# Redesigning a nanobody against the ATP synthase epsilon chain

The target is the ATP synthase epsilon chain from the PVC group of bacteria.

Target sequence: MSFQCTIVTPEQQLLDQTVTQAILPAHDGQIGILTSRAPLLVKLGLGKLQIDLAGGKRQTYLVDGGIAQMKDNKLTVLTSAAWAPQDIDAAAARAEYDEALNAKPSDQRGVQDRQRKLNRAKMKQEMAGAK

Starting nanobody, numbered sequentially along the chain: QVQLVESGGGLVQAGGSLRLACIASGRTDSVNMMAWFRQAPGKEREFVAAIVVLDGLTYYGESVKGRFTISRDNAKNTVYLQMNRLKPEDTAVYFCAAAKDLSAEFRSSSFYEFWGQGTQVTVSS

Modelled complex:
């Protein structure tokens, strides 16, 4: 059984394909999506979005926030940013990590923002190596 | 049912700014996408900007990116369009639109279920 999956960023539509499974990085944990799911609307966190295409091929994206809706056998993912492993520049990801590490935040929100940037840069480095 | 009412239009000189507001009423808890479209005489309706209600993600048409900002006040069920560095080409009737669902086709006017009556923006040179 399959369903349609679309992934959209502010700049472009990254995916519009029929898939058999998706694993979403919900802000409170991972959520698996299969066909015939009850309607679902969920906020996304920072993490890996995995999809399985017909024929068994697997694609993975790093996403940074957004929202996903499963309804009428269609999964729609609207995100602020997404990266495929082949599009990640490992050197740029390392520089991003070092810049965040050297930041000196002055309040609690700044500390949380710094931690998110460190996590994102680390995930980019890992995904670029796992290509 | 959702009702949308736009305000804030008017006449402004090129280079100026305007802020449009769209107040939603009725069953607003069912709305997940809100957008601004515009239509100049003799032209098709053009996507301007959209906002995802729950998450606050924003999207812009290429002709307005960097100049316009869409935002939302959750407490007042109001969506705003801040329009800066206005050009005569921005002259149009601006429409607020809303939909219950998310869609990759959020730039298409046919996706939206609810529409306001529009507010005129005129930019003089």
């Amino acid at each position: 059984m399959s369903f349609q999956c679309t992934i959209v960023t502010p700049e472009q539509q990254l995916l519009d394909q029929t898939v058999t499974q998706a694993i979403l990085p919900a802000h409170d944990g991972q959520i698996g999506i299969l066909t015939s799911r009850a309607p679902l609307l969920v906020k996304l966190g920072l993490g890996k979005l995995q999809i399985d295409l017909a024929g068994g091929k697997r694609q993975t994206y790093l996403v940074d926030g957004g929202i996903a809706q499963m309804k009428d056998n269609k999964l729609t993912v609207l995100t602020s940013a997404a990266w495929a492993p082949q599009d990640i520049d490992a050197a740029a990801a390392r520089a991003e990590y070092d810049e965040a590490l050297n930041a000196k935040p002055s309040d609690q929100r700044g500390v949380q923002d710094r931690q998110r940037k460190l996590n994102r840069a680390k995930m980019k480095q890992e995904m670029a190596g796992a290509k | 049912q959702v009702q949308l009412v736009e305000s804030g239009g008017g006449l402004v000189q090129a280079g100026g700014s305007l802020r449009l507001a769209c107040i939603a009423s009725g069953r607003t808890d069912s709305v997940n996408m809100m957008a601004w479209f515009r239509q100049a005489p003799g032209k098709e309706r053009e996507f301007v900007a959209a906002i995802v209600v729950l998450d606050g993600l924003t999207y812009y048409g290429e002709s307005v990116k960097g100049r316009f900002t869409i935002s939302r006040d959750n407490a007042k069920n109001t969506v705003y369009l801040q329009m800066n560095r206005l050009k005569p080409e921005d002259t149009a009737v601006y429409f607020c639109a809303a939909a219950k669902d998310l869609s990759a086709e959020f730039r298409s006017s046919s996706f939206y279920e609810f529409w306001g009556q529009g507010t005129q923006v005129t930019v003089s040179s």

Nothing here is measured in a lab: every structure and every effect is a computed prediction.

## The loops facing target L41 and L78

In CDR3, binder L102 rests against target L41, I67, Q69, T76 and L78, and forms a backbone hydrogen bond with Q69. If we replace L with Y at position 102, does predicted binding go down?

Result: Yes, it drops, and the starting sequence remains the parent. The complex cannot be modelled with confidence, so the new contacts are unknown. A tyrosine ring may be too large for such a closely surrounded site.

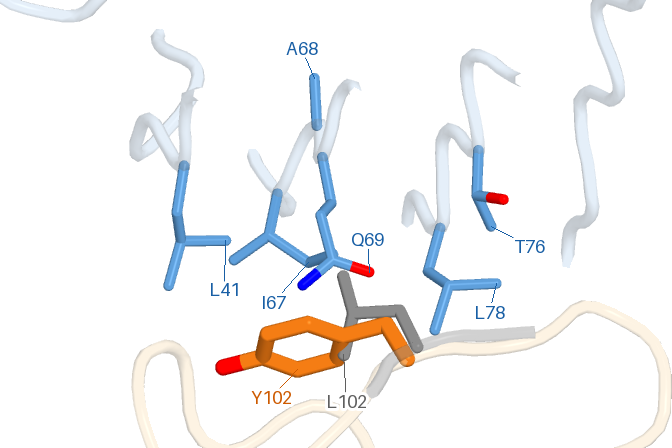
L to Y at position 102 near target L41, I67, Q69 and L78, with the old side chain gray, the new one orange and target residues blue. Here and below, any dashes link polar atoms that lie close in one sampled model; the text counts only contacts that most of the models share.

In CDR1, binder N32 only grazes target L41. Is replacing N with L at position 32 predicted to enhance affinity, reduce it or leave it alone?

Result: It is predicted to be neutral and is not kept. The new leucine packs against target L41, but binder L102 loses that same residue and binder Y59 loses target T9. The gain and the losses may cancel.

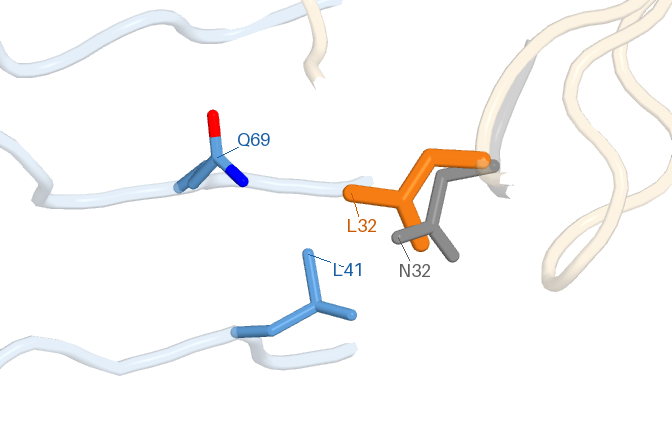
N to L at position 32, with target L41 and Q69.

In CDR2, binder L57 lies against target G66, L78, T79 and S80. Does replacing L with F at position 57 tend to improve or spoil predicted binding?

Result: It tends to spoil it, so the parent sequence stands. No reliable binding arrangement emerges. Phenylalanine is hydrophobic like leucine, which suggests that the trouble lies in its broad, rigid ring.

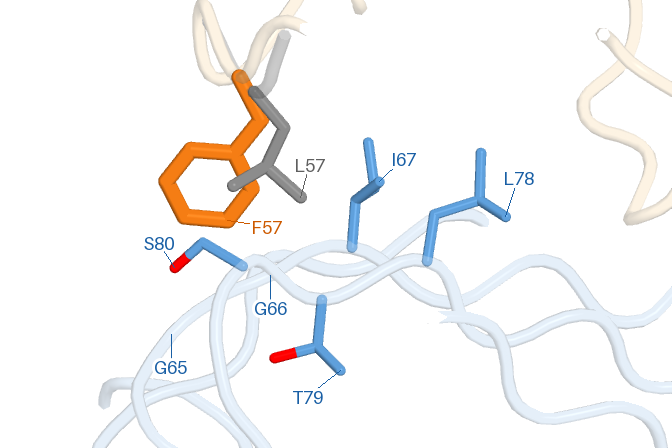
L to F at position 57, with target G66, L78, T79 and S80 among the residues drawn.

## CDR2 beside target K43 and I67

Binder D55 sits against target G66 and I67. Does replacing D with V at position 55 compromise predicted binding relative to the parent sequence?

Result: No, it is a large predicted improvement, and this design becomes the parent sequence. V55 packs against target K43 and I67, while binder L102 lets go of target T76. Aspartate is costly to pull out of water, and valine probably makes a better neighbour for an isoleucine and the hydrocarbon stem of a lysine.

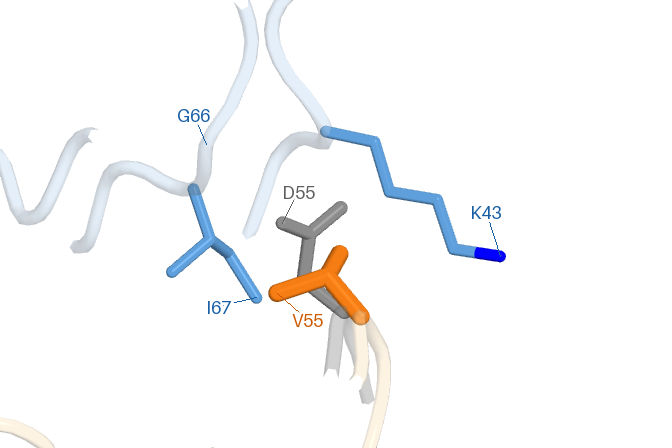
D to V at position 55, with target K43, G66 and I67.

Binder L54 now touches target L41 and I67, binder L57 touches target L78, T79 and S80, and binder T58 just brushes target P10. What is the predicted effect of three replacements together: L to E at position 54, L to I at position 57 and T to P at position 58?

Result: Favourable. Predicted binding improves, and all three enter the parent sequence. E54 packs against target K43 and I67 and forms a salt bridge with K43. I57 meets target G66, T79 and S80, while P58 stays at the fringe of target P10. Binder M33 and V52 pick up target L78, and binder L102 regains target T76.

The new charge pair is a plausible contributor, and proline may stiffen the loop, but the gain cannot be assigned to any one replacement.

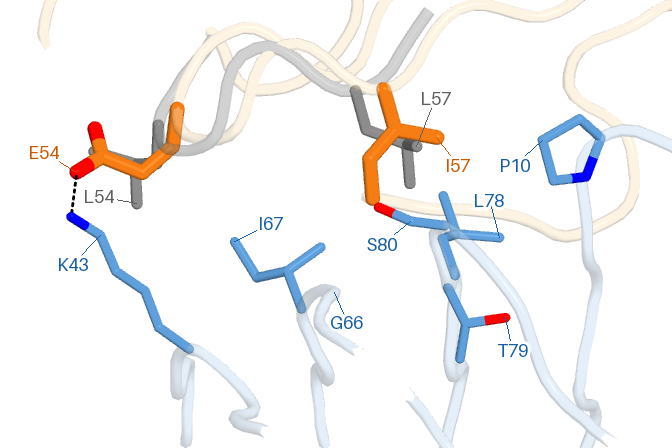
L to E at position 54 and L to I at position 57, with target residues including K43, G66, I67, T79 and S80.

Binder V55 packs against target K43 and I67, now with E54 next door. If we replace V with D at position 55, does predicted binding go down?

Result: Yes, it drops sharply, and valine stays. D55 makes only glancing contact with target G66 and I67, and binder E54 loses both its packing and its salt bridge with target K43. Besides removing a nonpolar contact, the aspartate may repel the neighbouring glutamate and pull it out of position.

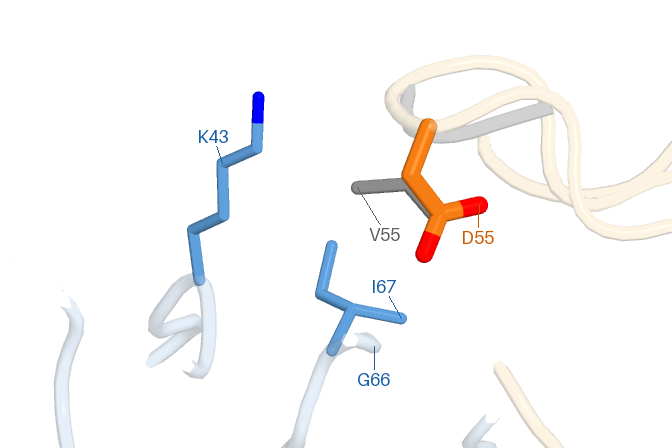
V to D at position 55, with target K43, G66 and I67.

## Side chains around target P10 and L78

In the parent sequence, binder F106 of CDR3 touches target V8. How should replacing F with L at position 106 be classed: as raising predicted affinity, lowering it or neutral?

Result: It raises predicted affinity, and L106 is carried forward. The leucine packs against target L78 instead of V8. Binder I57 gains target P10 and loses G66, and binder M33 loses target L78. A smaller, more flexible side chain may let the loops settle better, though the reshuffled contacts do not single out a cause.

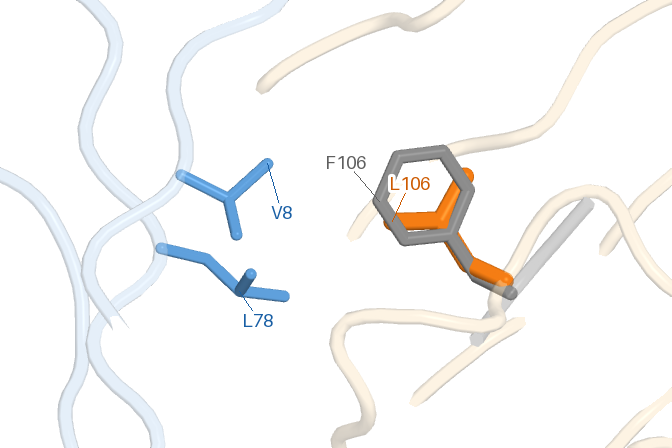
F to L at position 106, with target V8 and L78.

Binder Y59 touches target T9 and P10, and binder L106 touches target L78. Binder L102 contacts target L41, I67, A68, Q69, T76 and L78. Is predicted binding helped or harmed by combining Y to F at position 59, L to V at position 102 and L to I at position 106?

Result: It seems to be neither, and the parent sequence is unchanged. F59 and I106 keep the same partners. V102 loses target L41 and A68 but holds the rest, including the backbone hydrogen bond with Q69. Target I67 gains binder V52 and loses binder E54 and V55, and binder D101 loses a hydrogen bond to target Q69.

These conservative replacements appear tolerable as a set, although their separate effects could offset one another.

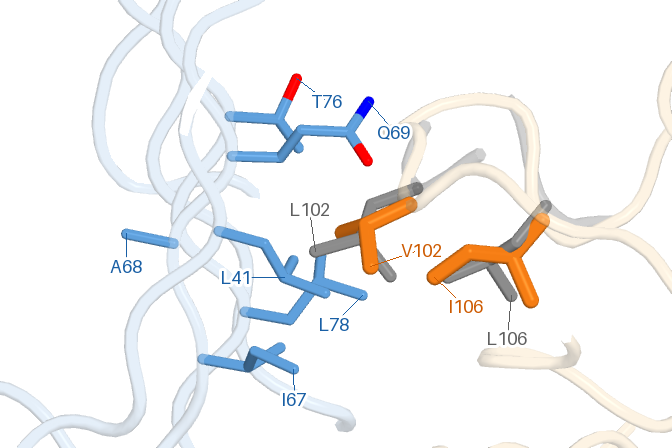
L to V at position 102 and L to I at position 106, with target residues including L41, I67, Q69 and L78.

Binder I57 fits against target P10, T79 and S80. Does replacing I with Y at position 57 compromise predicted binding?

Result: Yes, it compromises it severely in the prediction, so isoleucine stays. Y57 touches target G65, G66, T79 and S80 and hydrogen-bonds to the G66 backbone. However, it leaves target P10, and binder V55 loses target G66. Taken with the earlier phenylalanine design, this suggests that an aromatic ring fits poorly here, even when it finds a hydrogen bond.

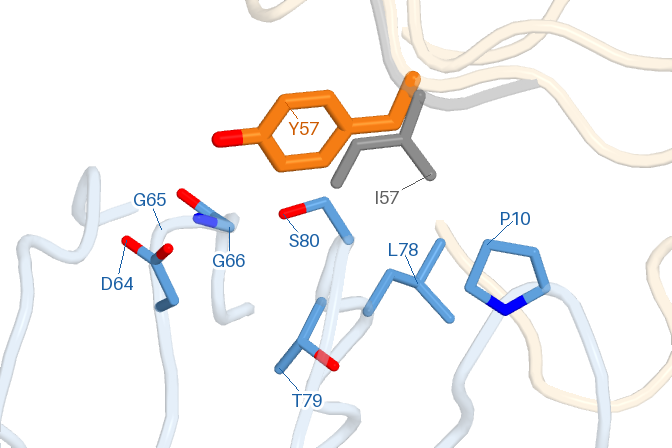
I to Y at position 57, with target residues including P10, G65, G66, T79 and S80.

## CDR1 and CDR3 at the edges of the site

Binder N32 still makes only faint contact with target L41. How does replacing N with I at position 32 affect predicted binding?

Result: Unfavourably. Predicted binding suffers, and asparagine is retained. I32 packs against target L41, but binder E54 loses target I67 and binder L102 loses target L78. As with leucine in an earlier parent sequence, a contact added here seems to cost contacts elsewhere. Isoleucine's branching close to the backbone may be harder to accommodate, but the different backgrounds make that uncertain.

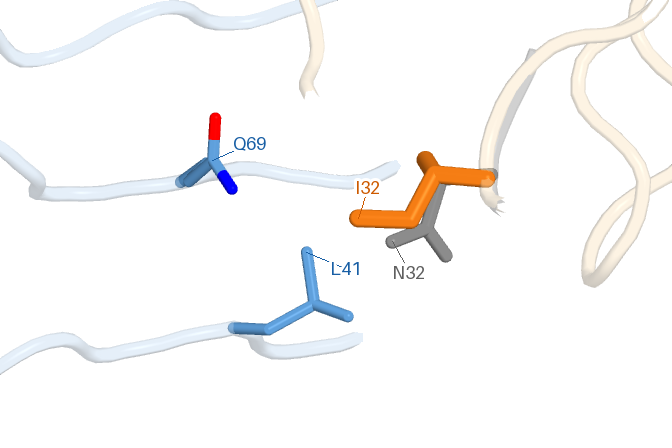
N to I at position 32, with target L41 and Q69.

Binder A104 in CDR3 touches target T6. If we replace A with S at position 104, does predicted binding go down?

Result: No, it holds steady, and the parent sequence keeps its alanine. S104 touches the same threonine. Serine is only a little larger, and its hydroxyl apparently neither helps nor hinders.

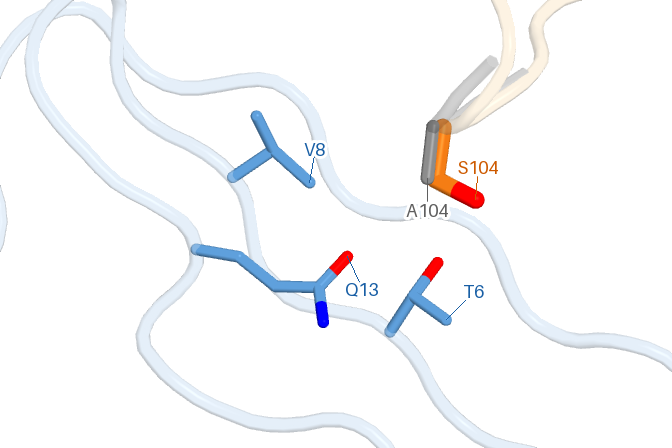
A to S at position 104, with target T6, V8 and Q13.

Binder R107 hydrogen-bonds to the backbone of target P10. Does replacing R with L at position 107 count as enhancing, reducing or neutral for predicted affinity?

Result: It reduces predicted affinity and is not adopted. L107 makes no consistent contact with the target. Leucine has neither arginine's reach nor a side-chain donor for a backbone carbonyl, which probably accounts for the loss.

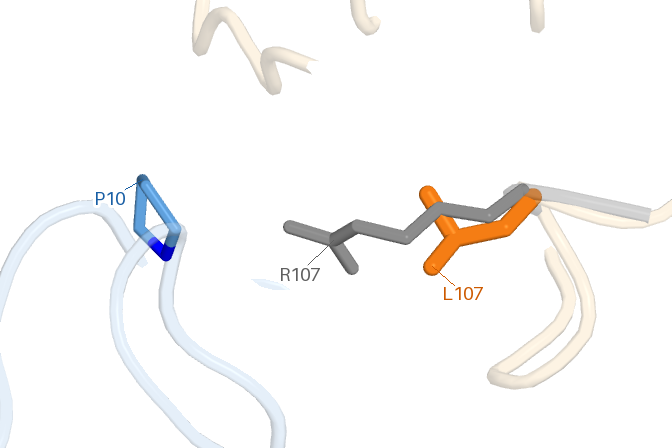
R to L at position 107, with target P10.

## CDR2 and CDR3 along target G66 to K71 and beside P10

With L106 in the parent sequence, binder V55 contacts target K43, G66 and I67. In this background, does replacing V with D at position 55 tend to improve or spoil predicted binding?

Result: It tends to spoil it, and valine stays again. D55 packs against target G66 and hydrogen-bonds to its backbone, but gives up K43 and I67. No loss of the binder E54 salt bridge appears this time, so missing nonpolar packing is the likelier explanation common to the aspartate designs.

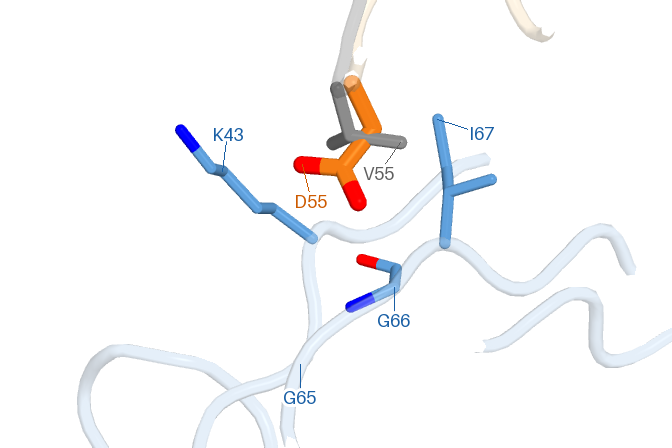
V to D at position 55, with target K43, G65, G66 and I67.

Starting from the same binder V55, against target K43, G66 and I67, does replacing V with Y at position 55 compromise predicted binding?

Result: Yes, the predicted loss is large, and the parent sequence stands. Y55 still touches target K43 and I67 but loses G66, and binder E54 loses target I67. Avoiding a charge seems not to be enough: the position probably also needs a compact side chain.

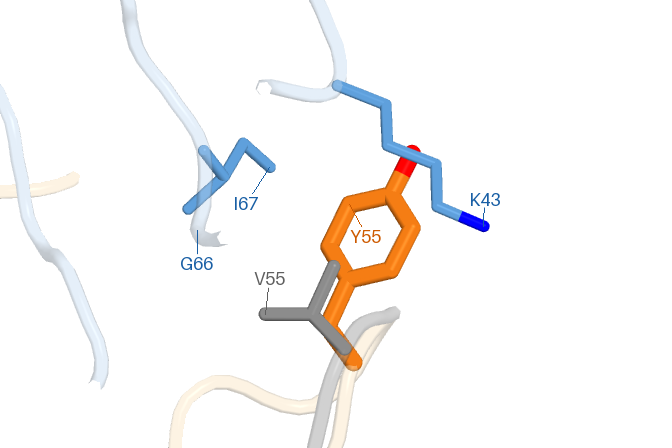
V to Y at position 55, with target K43, G66 and I67.

Binder D101 in CDR3 touches target Q69 and K71, with a hydrogen bond to the first and a salt bridge to the second. What does replacing D with W at position 101 do to predicted binding?

Result: It is neutral, with predicted binding about the same, so aspartate remains. W101 spreads across target P39, L41, Q69 and K71 without either polar bond. Binder E54 loses target I67 and binder L102 loses target T76. The broad ring may recover through packing roughly what is lost.

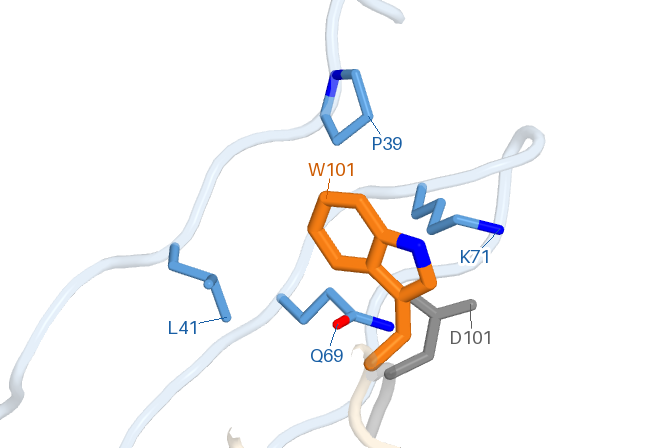
D to W at position 101, with target P39, L41, Q69 and K71.

Binder Y59 in CDR2 lies against target T9 and P10. If we replace Y with L at position 59, does predicted binding go down?

Result: Yes, it drops steeply, and tyrosine stays. L59 keeps target P10 but no longer reaches T9. Phenylalanine held both contacts in the neutral triple replacement, so the ring probably matters more than the hydroxyl. Flat aromatic faces often stack well on proline.

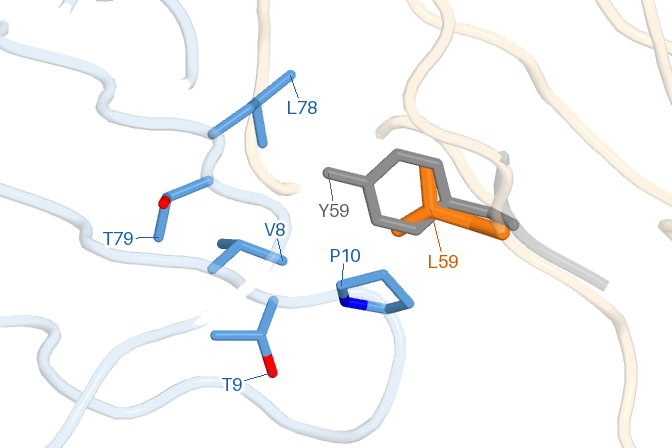
Y to L at position 59, with target residues including V8, T9 and P10.

## What the target asks of a binder

The best design carries L to E at position 54, D to V at position 55, L to I at position 57, T to P at position 58 and F to L at position 106. Its interface is modelled with confidence, and it is predicted to bind far better than the starting nanobody.

Best sequence: QVQLVESGGGLVQAGGSLRLACIASGRTDSVNMMAWFRQAPGKEREFVAAIVVEVGIPYYGESVKGRFTISRDNAKNTVYLQMNRLKPEDTAVYFCAAAKDLSAELRSSSFYEFWGQGTQVTVSS

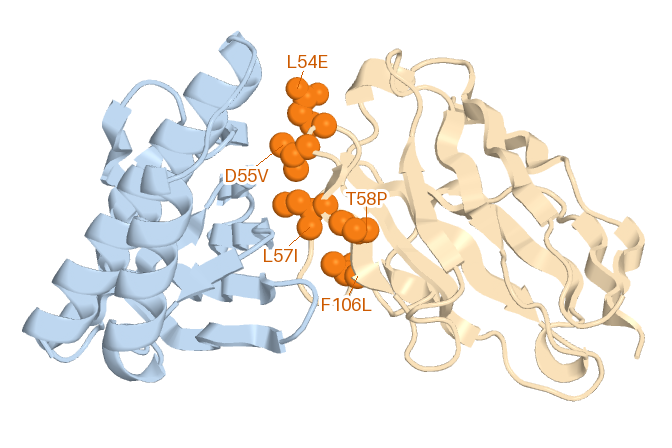
The whole final complex, with the target pale blue, the binder pale orange and the side chains that differ from the start as orange spheres.

The predictions favour compact aliphatic side chains across the middle of the site. Binder V55, the clearest single gain, covers target K43, G66 and I67. Binder I57 meets target P10, T79 and S80, binder L102 sits among target L41, I67, Q69, T76 and L78, and binder V52 and L106 also contact L78.

Around this core, they favour an aromatic ring at binder position 59 against target T9 and P10, and a long hydrogen-bond donor at position 107 for the P10 backbone. Glutamate at position 54 pairs with target K43, though its benefit is not separated from that of I57 and P58. Position 101 accepts either aspartate or tryptophan beside target K71, and position 104 accepts alanine or serine.

The predictions argue against aspartate at binder position 55, leucine at 59 or 107, and the aromatic rings tried at 55, 57 and 102. Leucine is preferred to phenylalanine at 106, and added hydrophobic bulk at 32 brings no predicted gain.